Biochemist: The target is Immunity protein 50: MRITLTALHSDPSSALWVDFRCAFGEGRGQWLGAPPQVAQEHEVELSLEDEFRWQHNLWASAGPEPQMTRDKDGLHITGQLLQVDEDGGAALAIGASIILLSVQGCTRPLPGFISLLARQVSLQPLAL

The starting binder is a nanobody: QVQLQESGGGLVQPGGSLRLSCAASGTTSPLKVLGWYRQAPGKERELVASISIDGYPFYAESVEGRFTISRDNVKNTLYLQMNSLKPEDTAMYYCRDFFSKSWGQGTQVTVSS

Here is the predicted structure of the unmutated complex.
Amino acid sequence: MRITLTALHSDPSSALWVDFRCAFGEGRGQWLGAPPQVAQEHEVELSLEDEFRWQHNLWASAGPEPQMTRDKDGLHITGQLLQVDEDGGAALAIGASIILLSVQGCTRPLPGFISLLARQVSLQPLAL
Amino acid sequence: QVQLQESGGGLVQPGGSLRLSCAASGTTSPLKVLGWYRQAPGKERELVASISIDGYPFYAESVEGRFTISRDNVKNTLYLQMNSLKPEDTAMYYCRDFFSKSWGQGTQVTVSS
């Protein structure tokens, strides 16, 4: 996913958090790369470390517009859930971008449009 | 351990076509979500297209209508059909397996007159 960094934050644990803008809106996540600068563009893989469960923090959505917003509760994402493996490993598409997550108790037909609330977001910059 | 090998790159004129392949080895199961990335000189990698295990494709806006991603789950092979190629498509093209986080070594595509 292509992002533009809009702010950097350090917490007491020395973890680096970034605010970002993307084609689908805006977000915040933990930066797993070398320290970046505000206004830089990066290609990242976004991962959600939350444990997702239907009707708790992951829901069906009427579709189809990919969206990403953040608020005081966390990061809200609408996209298309493509598959969930036997171990709960899953992939969510937002546009062409793939987001990896863990989903428990999925009994719905896939692929399908979903919305979720994430609180444990990580950003891995793509370095060759 | 998943290993990915791209092929089918080359030099082509503007408006030409190429078909890239990515062969997977080191696994007995079909890979899950796969994708193509590209990297132009002096730029970061960018996502070109992705495809689910069931063959649902997704495209970056810059390539939609010109490129077609596909897969063969029996051969465990990923494809990219590139039509109407432009000089701005010049890049190293990489295969990605999202779940194993594996990359191929890349295949060069050069579009010049």
């Amino acid at each position: 996913m292509r992002i533009t960094l809009t702010a950097l934050h350090s917490d007491p644990s020395s973890a680096l958090w970034v605010d970002f803008r993307c084609a689908f809106g805006e977000g915040r996540g933990q930066w797993l790369g070398a320290p970046p600068q505000v206004a830089q563009e990066h290609e990242v893989e976004l991962s959600l470390e939350d444990e997702f469960r239907w009707q708790h923090n992951l829901w069906a959505s009427a579709g189809p517009e990919p969206q990403m917003t953040r608020d005081k509760d966390g990061l809200h994402i609408t996209g298309q859930l493509l598959q969930v493996d036997e171990d709960g490993g899953a992939a969510l598409a937002i546009g062409a971008s793939i987001i990896l997550l863990s989903v428990q108790g999925c009994t719905r037909p896939l692929p399908g449009f979903i919305s979720l609330l994430a609180r444990q977001v990580s950003l891995q910059p793509l370095a060759l | 351990q998943v290993q990915l090998q791209e092929s089918g790159g080359g030099l082509v004129q503007p408006g030409g076509s190429l078909r890239l392949s990515c062969a997977a080895s080191g696994t007995t199961s079909p890979l899950k979500v796969l994708g193509w990335y590209r990297q132009a000189p002096g730029k970061e990698r960018e996502l070109v297209a992705s495809i689910s295990i069931d063959g649902y494709p997704f495209y970056a806006e810059s390539v939609e209508g010109r490129f077609t991603i596909s897969r063969d789950n029996v051969k465990n092979t990923l494809y990219l059909q590139m039509n109407s190629l432009k000089p701005e498509d010049t890049a190293m093209y990489y295969c990605r397996d999202f779940f194993s986080k594996s990359w191929g070594q890349g295949t060069q595509v050069t579009v010049s007159s």

How does it sit?

Structural biologist: All the structures and binding effects here are computed predictions, not laboratory measurements. Numbering runs sequentially along each chain, with no antibody scheme. The binder's CDRs cover a largely hydrophobic patch including target Leu82, Ala91, Ile98 and Leu100. Binder Lys32 and Arg96 form salt bridges with target Asp85 and Glu45 respectively, while the framework reaches target His42, Glu43 and Leu126.

Biochemist: Would I53F/Y59L/F98V help or hurt the interaction?

Structural biologist: It is predicted to hurt badly. In the starting design, binder Ile53 rests against target Gln83, binder Tyr59 grazes target Ala96, and binder Phe98 lies on target Ile98. The mutant cannot be placed reliably, so no new contacts explain the loss.

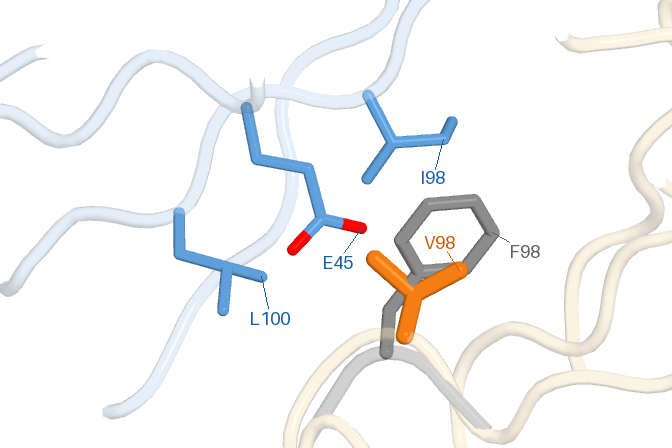
F98V laid onto the earlier pose, with the old side chain gray, the new one orange, and target Glu45, Ile98 and Leu100 blue. The close-ups each come from a single predicted structure, whose polar contacts are dashed; a bond that most other predictions lack is treated as absent in the text.

Biochemist: Is Y56K/F98G affinity-enhancing, affinity-reducing or affinity-neutral?

Structural biologist: Strongly affinity-reducing in the prediction, again without a dependable pose. A charged lysine replaces the CDR2 ring against target Pro111, and glycine removes the CDR3 side chain against target Ile98. Either could cost hydrophobic packing.

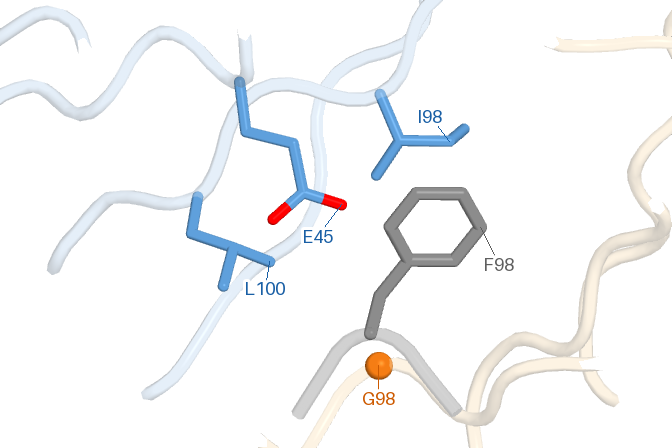
F98G laid onto the earlier pose, beside target Glu45, Ile98 and Leu100.

Biochemist: If R96F/F98L were the only difference, would binding remain the same?

Structural biologist: No, it is expected to fall sharply. Phenylalanine cannot reproduce binder Arg96's salt bridge to target Glu45, and leucine offers target Ile98 less surface. Those are inferences, since the mutant's placement is uncertain. The starting design remains the current lead.

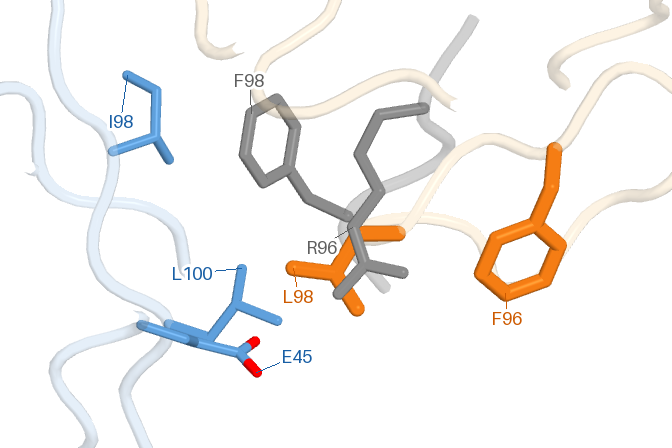
R96F/F98L with target Glu45, Ile98 and Leu100.

Biochemist: With Y56F/F58I, is binding increased, decreased or unchanged?

Structural biologist: Predicted binding is increased, and this becomes the current lead. In CDR2, Phe56 keeps the tyrosine's contact with target Pro111 and adds Gln80 and Leu82. Binder Ile58 covers target Leu82, Ala93 and Ala96, as the ring did. The backbone of binder Ile53 also gains a hydrogen bond to target Gln83, though some packing elsewhere is lost. Dropping the hydroxyl may suit this nonpolar patch, but neither mutation is tested alone.

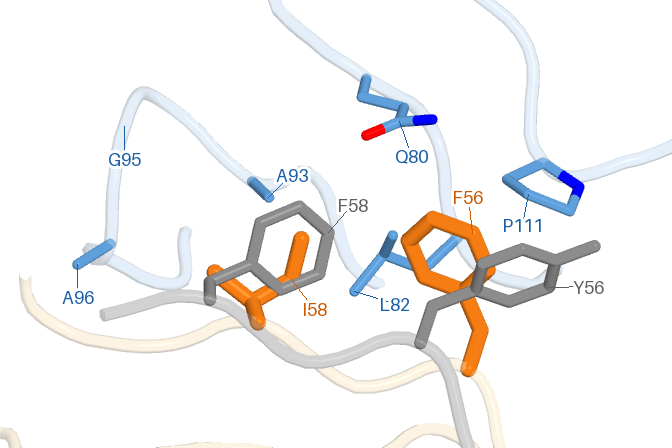
Y56F/F58I with target Gln80, Leu82, Ala93, Ala96 and Pro111.

Biochemist: Would V33L/I58V help or hurt?

Structural biologist: Neither, really, by prediction, so the current lead stays. In CDR1, Val33 sits against target Gln83 and Ala91, whereas leucine only brushes them and their neighbours. The shorter binder Val58 keeps target Leu82 and Ala96 but loses Ala93. A new backbone hydrogen bond from binder Lys32 to target Gln83 may compensate.

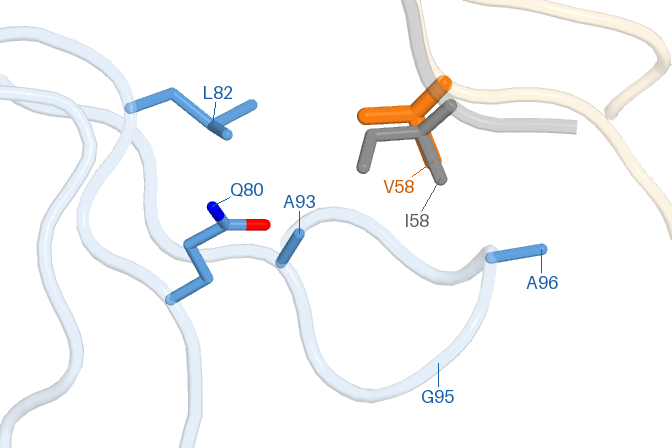
I58V with target Leu82, Ala93 and Ala96.

Biochemist: How would you categorise R96I/F98L?

Structural biologist: As strongly reducing predicted affinity. Binder Arg96 pairs with target Glu45, and binder Phe98 now lies against both Ile98 and Leu100 of the target. The mutant has no trustworthy pose. Removing the charge while shrinking the ring plausibly undermines CDR3, though the two effects cannot be separated.

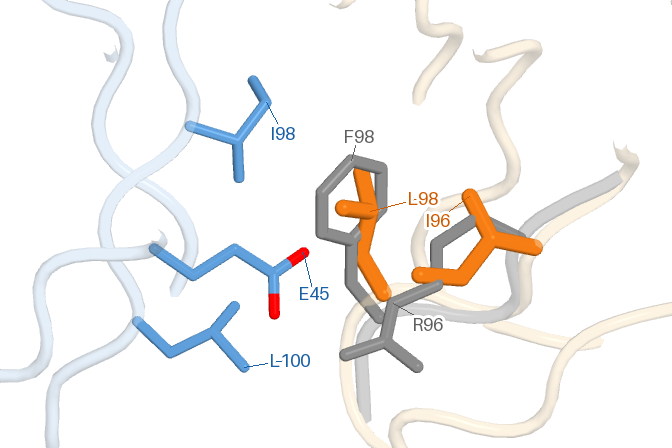
R96I/F98L laid onto the earlier pose, near target Glu45, Ile98 and Leu100.

Biochemist: If K32G/S52T/F56L were the only difference from the current lead, would binding remain the same?

Structural biologist: No, it is predicted to increase, and all three mutations carry forward. Binder Gly32 gives up the salt bridge to target Asp85, while binder Phe99 gains packing against target Asp85 and Ala91. Binder Thr52, with its extra methyl, settles against target Leu82, which serine only skimmed. Binder Leu56 keeps target Pro111 but loses Gln80 and Leu82. The new packing may outweigh these losses, although no single mutation can take the credit.

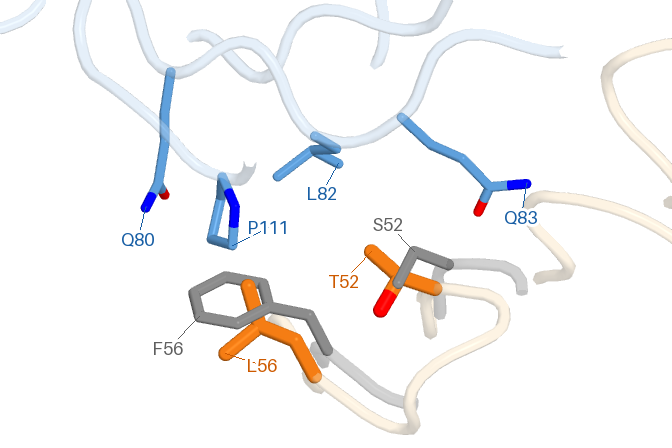
S52T/F56L with target Gln80, Leu82, Gln83 and Pro111.

Biochemist: Does G32Y/I53V leave binding increased, decreased or unchanged?

Structural biologist: Greatly decreased, as modelled. Binder Tyr32 makes contacts glycine could not, including hydrogen bonds to the target backbone at Gln83 and Gly89. However, binder position 53 loses its backbone hydrogen bond and close packing with target Gln83, and binder Val33 and Ser50 lose packing too. The bulky ring may gain its contacts at its neighbours' expense.

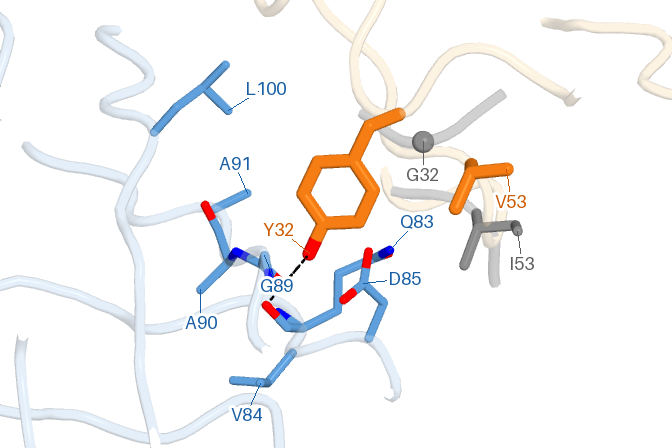
G32Y/I53V with target Gln83, Asp85, Gly89 and Ala90.

Biochemist: Would V33L/I53T help or hurt?

Structural biologist: It is predicted to help, and becomes the current lead. Binder Thr53 keeps the backbone hydrogen bond to target Gln83 and trades isoleucine's packing for a side-chain hydrogen bond, a natural match for an amide. Binder Leu33 reaches target Ile98, whereas valine met Gln83 and Ala91. Since V33L appeared in a neutral mutant earlier, the hydroxyl is a tempting explanation, but the backgrounds differ.

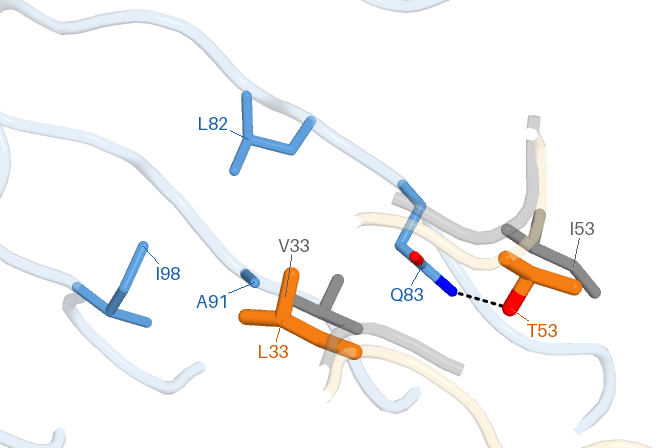
V33L/I53T with target Gln83, Ala91 and Ile98.

Biochemist: Is G32L/S50A affinity-enhancing, reducing or neutral?

Structural biologist: It greatly reduces computed affinity. Binder Leu32 presses on target Asp85, which glycine hardly reached, but binder Phe99 loses target Gln83 and Asp85. In CDR2, Ala50 only grazes target Ile98 where serine packed, and binder Leu33 loses that contact too. Leucine at 32 may be crowding Phe99 aside.

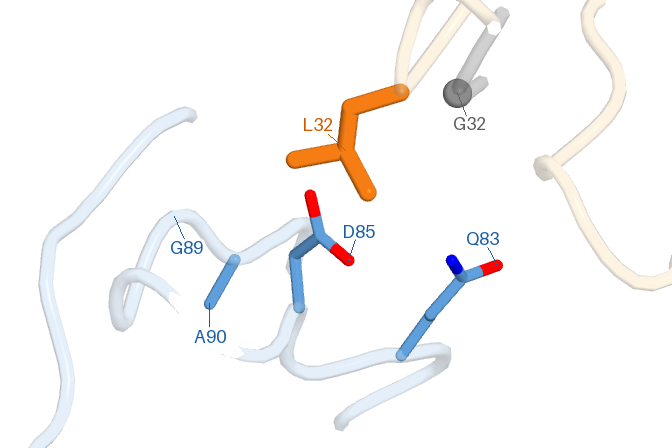
G32L with target Gln83, Asp85, Gly89 and Ala90.

Biochemist: With only G32L/F99L changed, would binding remain the same?

Structural biologist: No, it is expected to drop steeply. Binder Leu32 adds packing along target Gln83, Val84 and Asp85. But where binder Phe99 spans target Gln83, Asp85, Gly89, Ala90, Ala91 and Leu100, leucine retains just Gly89 and Ala90. A broad ring probably covers this surface better, though G32L may share the blame.

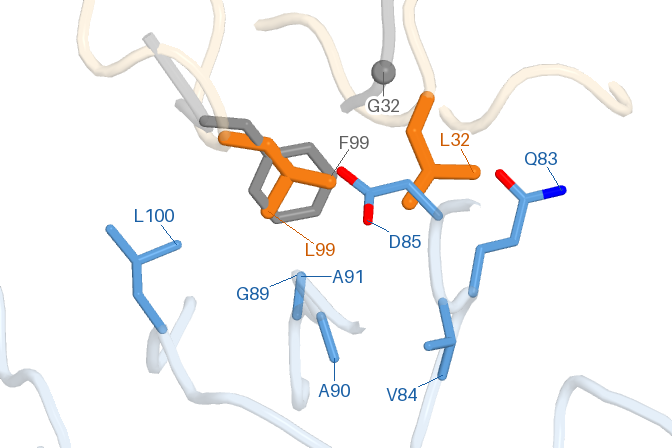
G32L/F99L with target Gln83, Asp85, Gly89, Ala90, Ala91 and Leu100.

Biochemist: How would you classify binding with L33N/T53N/L56T?

Structural biologist: Greatly decreased in the prediction, with no reliable placement. The binder leucines against target Ile98 and Pro111 both become polar, which presumably suits those nonpolar partners poorly. Binder Asn53 may also fail to reproduce threonine's hydrogen bond to target Gln83.

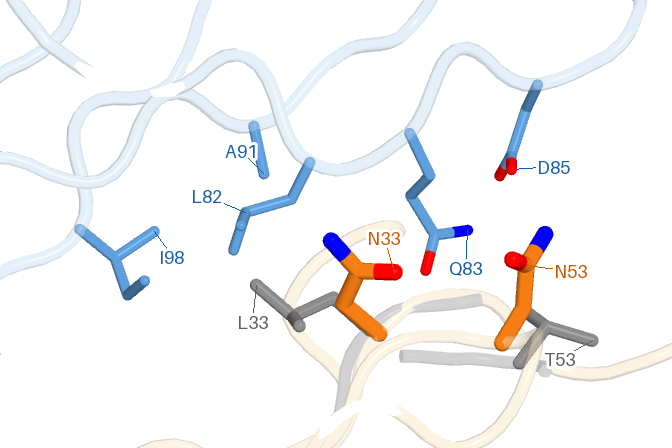
L33N/T53N laid onto the earlier pose, near target Leu82, Gln83 and Ile98.

Biochemist: Would L33F/T53S help or hurt?

Structural biologist: Neither, really, as modelled, so the current lead holds. Binder Ser53 preserves threonine's hydrogen bonding to target Gln83. Binder Phe33 keeps target Ile98 and adds Leu82 and Ala91, but binder Ser50 loses target Ile98 and binder Phe99 loses target Gln83. The gains and losses may cancel.

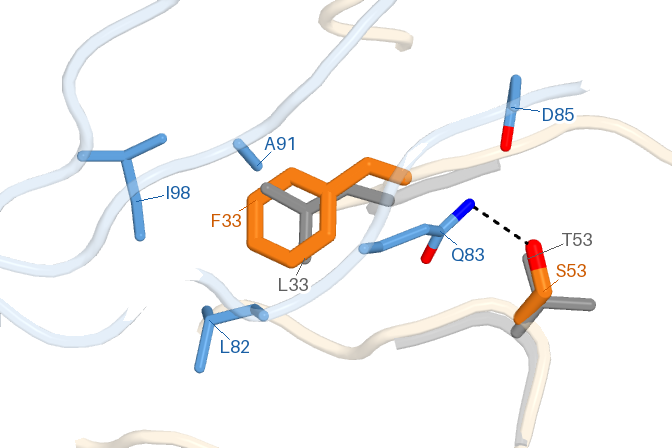
L33F/T53S with target Leu82, Gln83, Ala91 and Ile98.

Biochemist: Which affinity category fits L33P/T52I/F98I?

Structural biologist: Affinity-reducing, by a large predicted margin. Binder Pro33 meets target Gln83 instead of Ile98, and isoleucine at binder position 98 keeps target Ile98 but loses Leu100. Binder Ile52 holds target Leu82 and adds Gln83, while binder Ser50 loses target Ile98. Thinner hydrophobic coverage could be responsible, as could proline's constraint on CDR1.

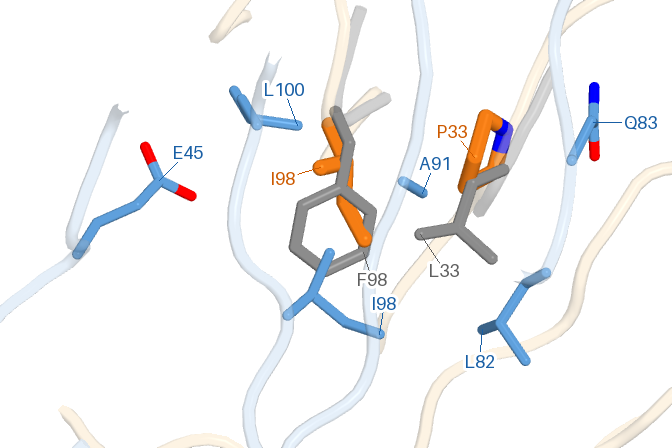
L33P/F98I with target Gln83, Ile98 and Leu100.

Biochemist: If G32R/L33F/F98I were the only difference, would binding remain the same?

Structural biologist: Yes, it is predicted to stay about the same, so the current lead is kept. Unlike glycine, binder Arg32 forms salt bridges with target Asp85 and Asp87, and binder Phe33 again spreads over target Leu82, Ala91 and Ile98. These gains may offset binder positions 50 and 98 losing target Ile98, and binder Tyr37 losing its hydrogen bond to target Glu45.

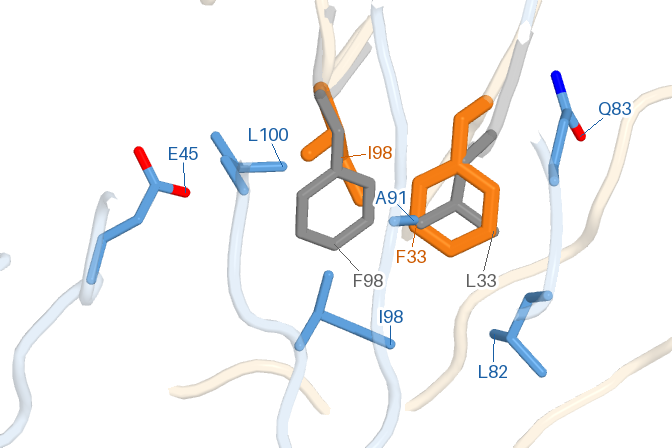
L33F/F98I with target Glu45, Leu82, Ala91, Ile98 and Leu100.

Biochemist: Which design comes out best overall?

Structural biologist: The one carrying K32G/V33L/S52T/I53T/Y56L/F58I, which has a confidently modelled interface and is predicted to bind far better than the start: QVQLQESGGGLVQPGGSLRLSCAASGTTSPLGLLGWYRQAPGKERELVASITTDGLPIYAESVEGRFTISRDNVKNTLYLQMNSLKPEDTAMYYCRDFFSKSWGQGTQVTVSS

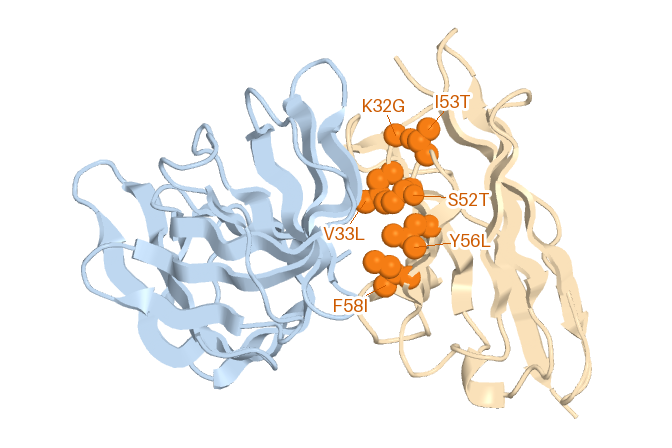
The final complex, with the target pale blue, the binder pale orange and the side chains that differ from the start as orange spheres.

Biochemist: So what does this target want from a binder?

Structural biologist: The mutations always come in groups, so preferences at single positions are inferred. In CDR3, the predictions favor Arg96 opposite target Glu45, Phe98 over target Ile98 and Leu100, and Phe99 across the surface around target Ala90. Every mutant altering these fares far worse, except one with isoleucine at 98 and new CDR1 contacts.

They also favor leucine or phenylalanine at binder position 33 against target Ile98, and a small hydroxyl side chain at binder position 53 for target Gln83. Binder Thr52 and Ile58 suit target Leu82, and a nonpolar residue at binder position 56 suits target Pro111. At binder position 32, glycine or a positive residue able to reach target Asp85 is accommodated.

The predictions argue against bulky uncharged residues at 32, asparagine or proline at 33, and lysine or threonine at 56, and against buying new contacts at the cost of the packing around them.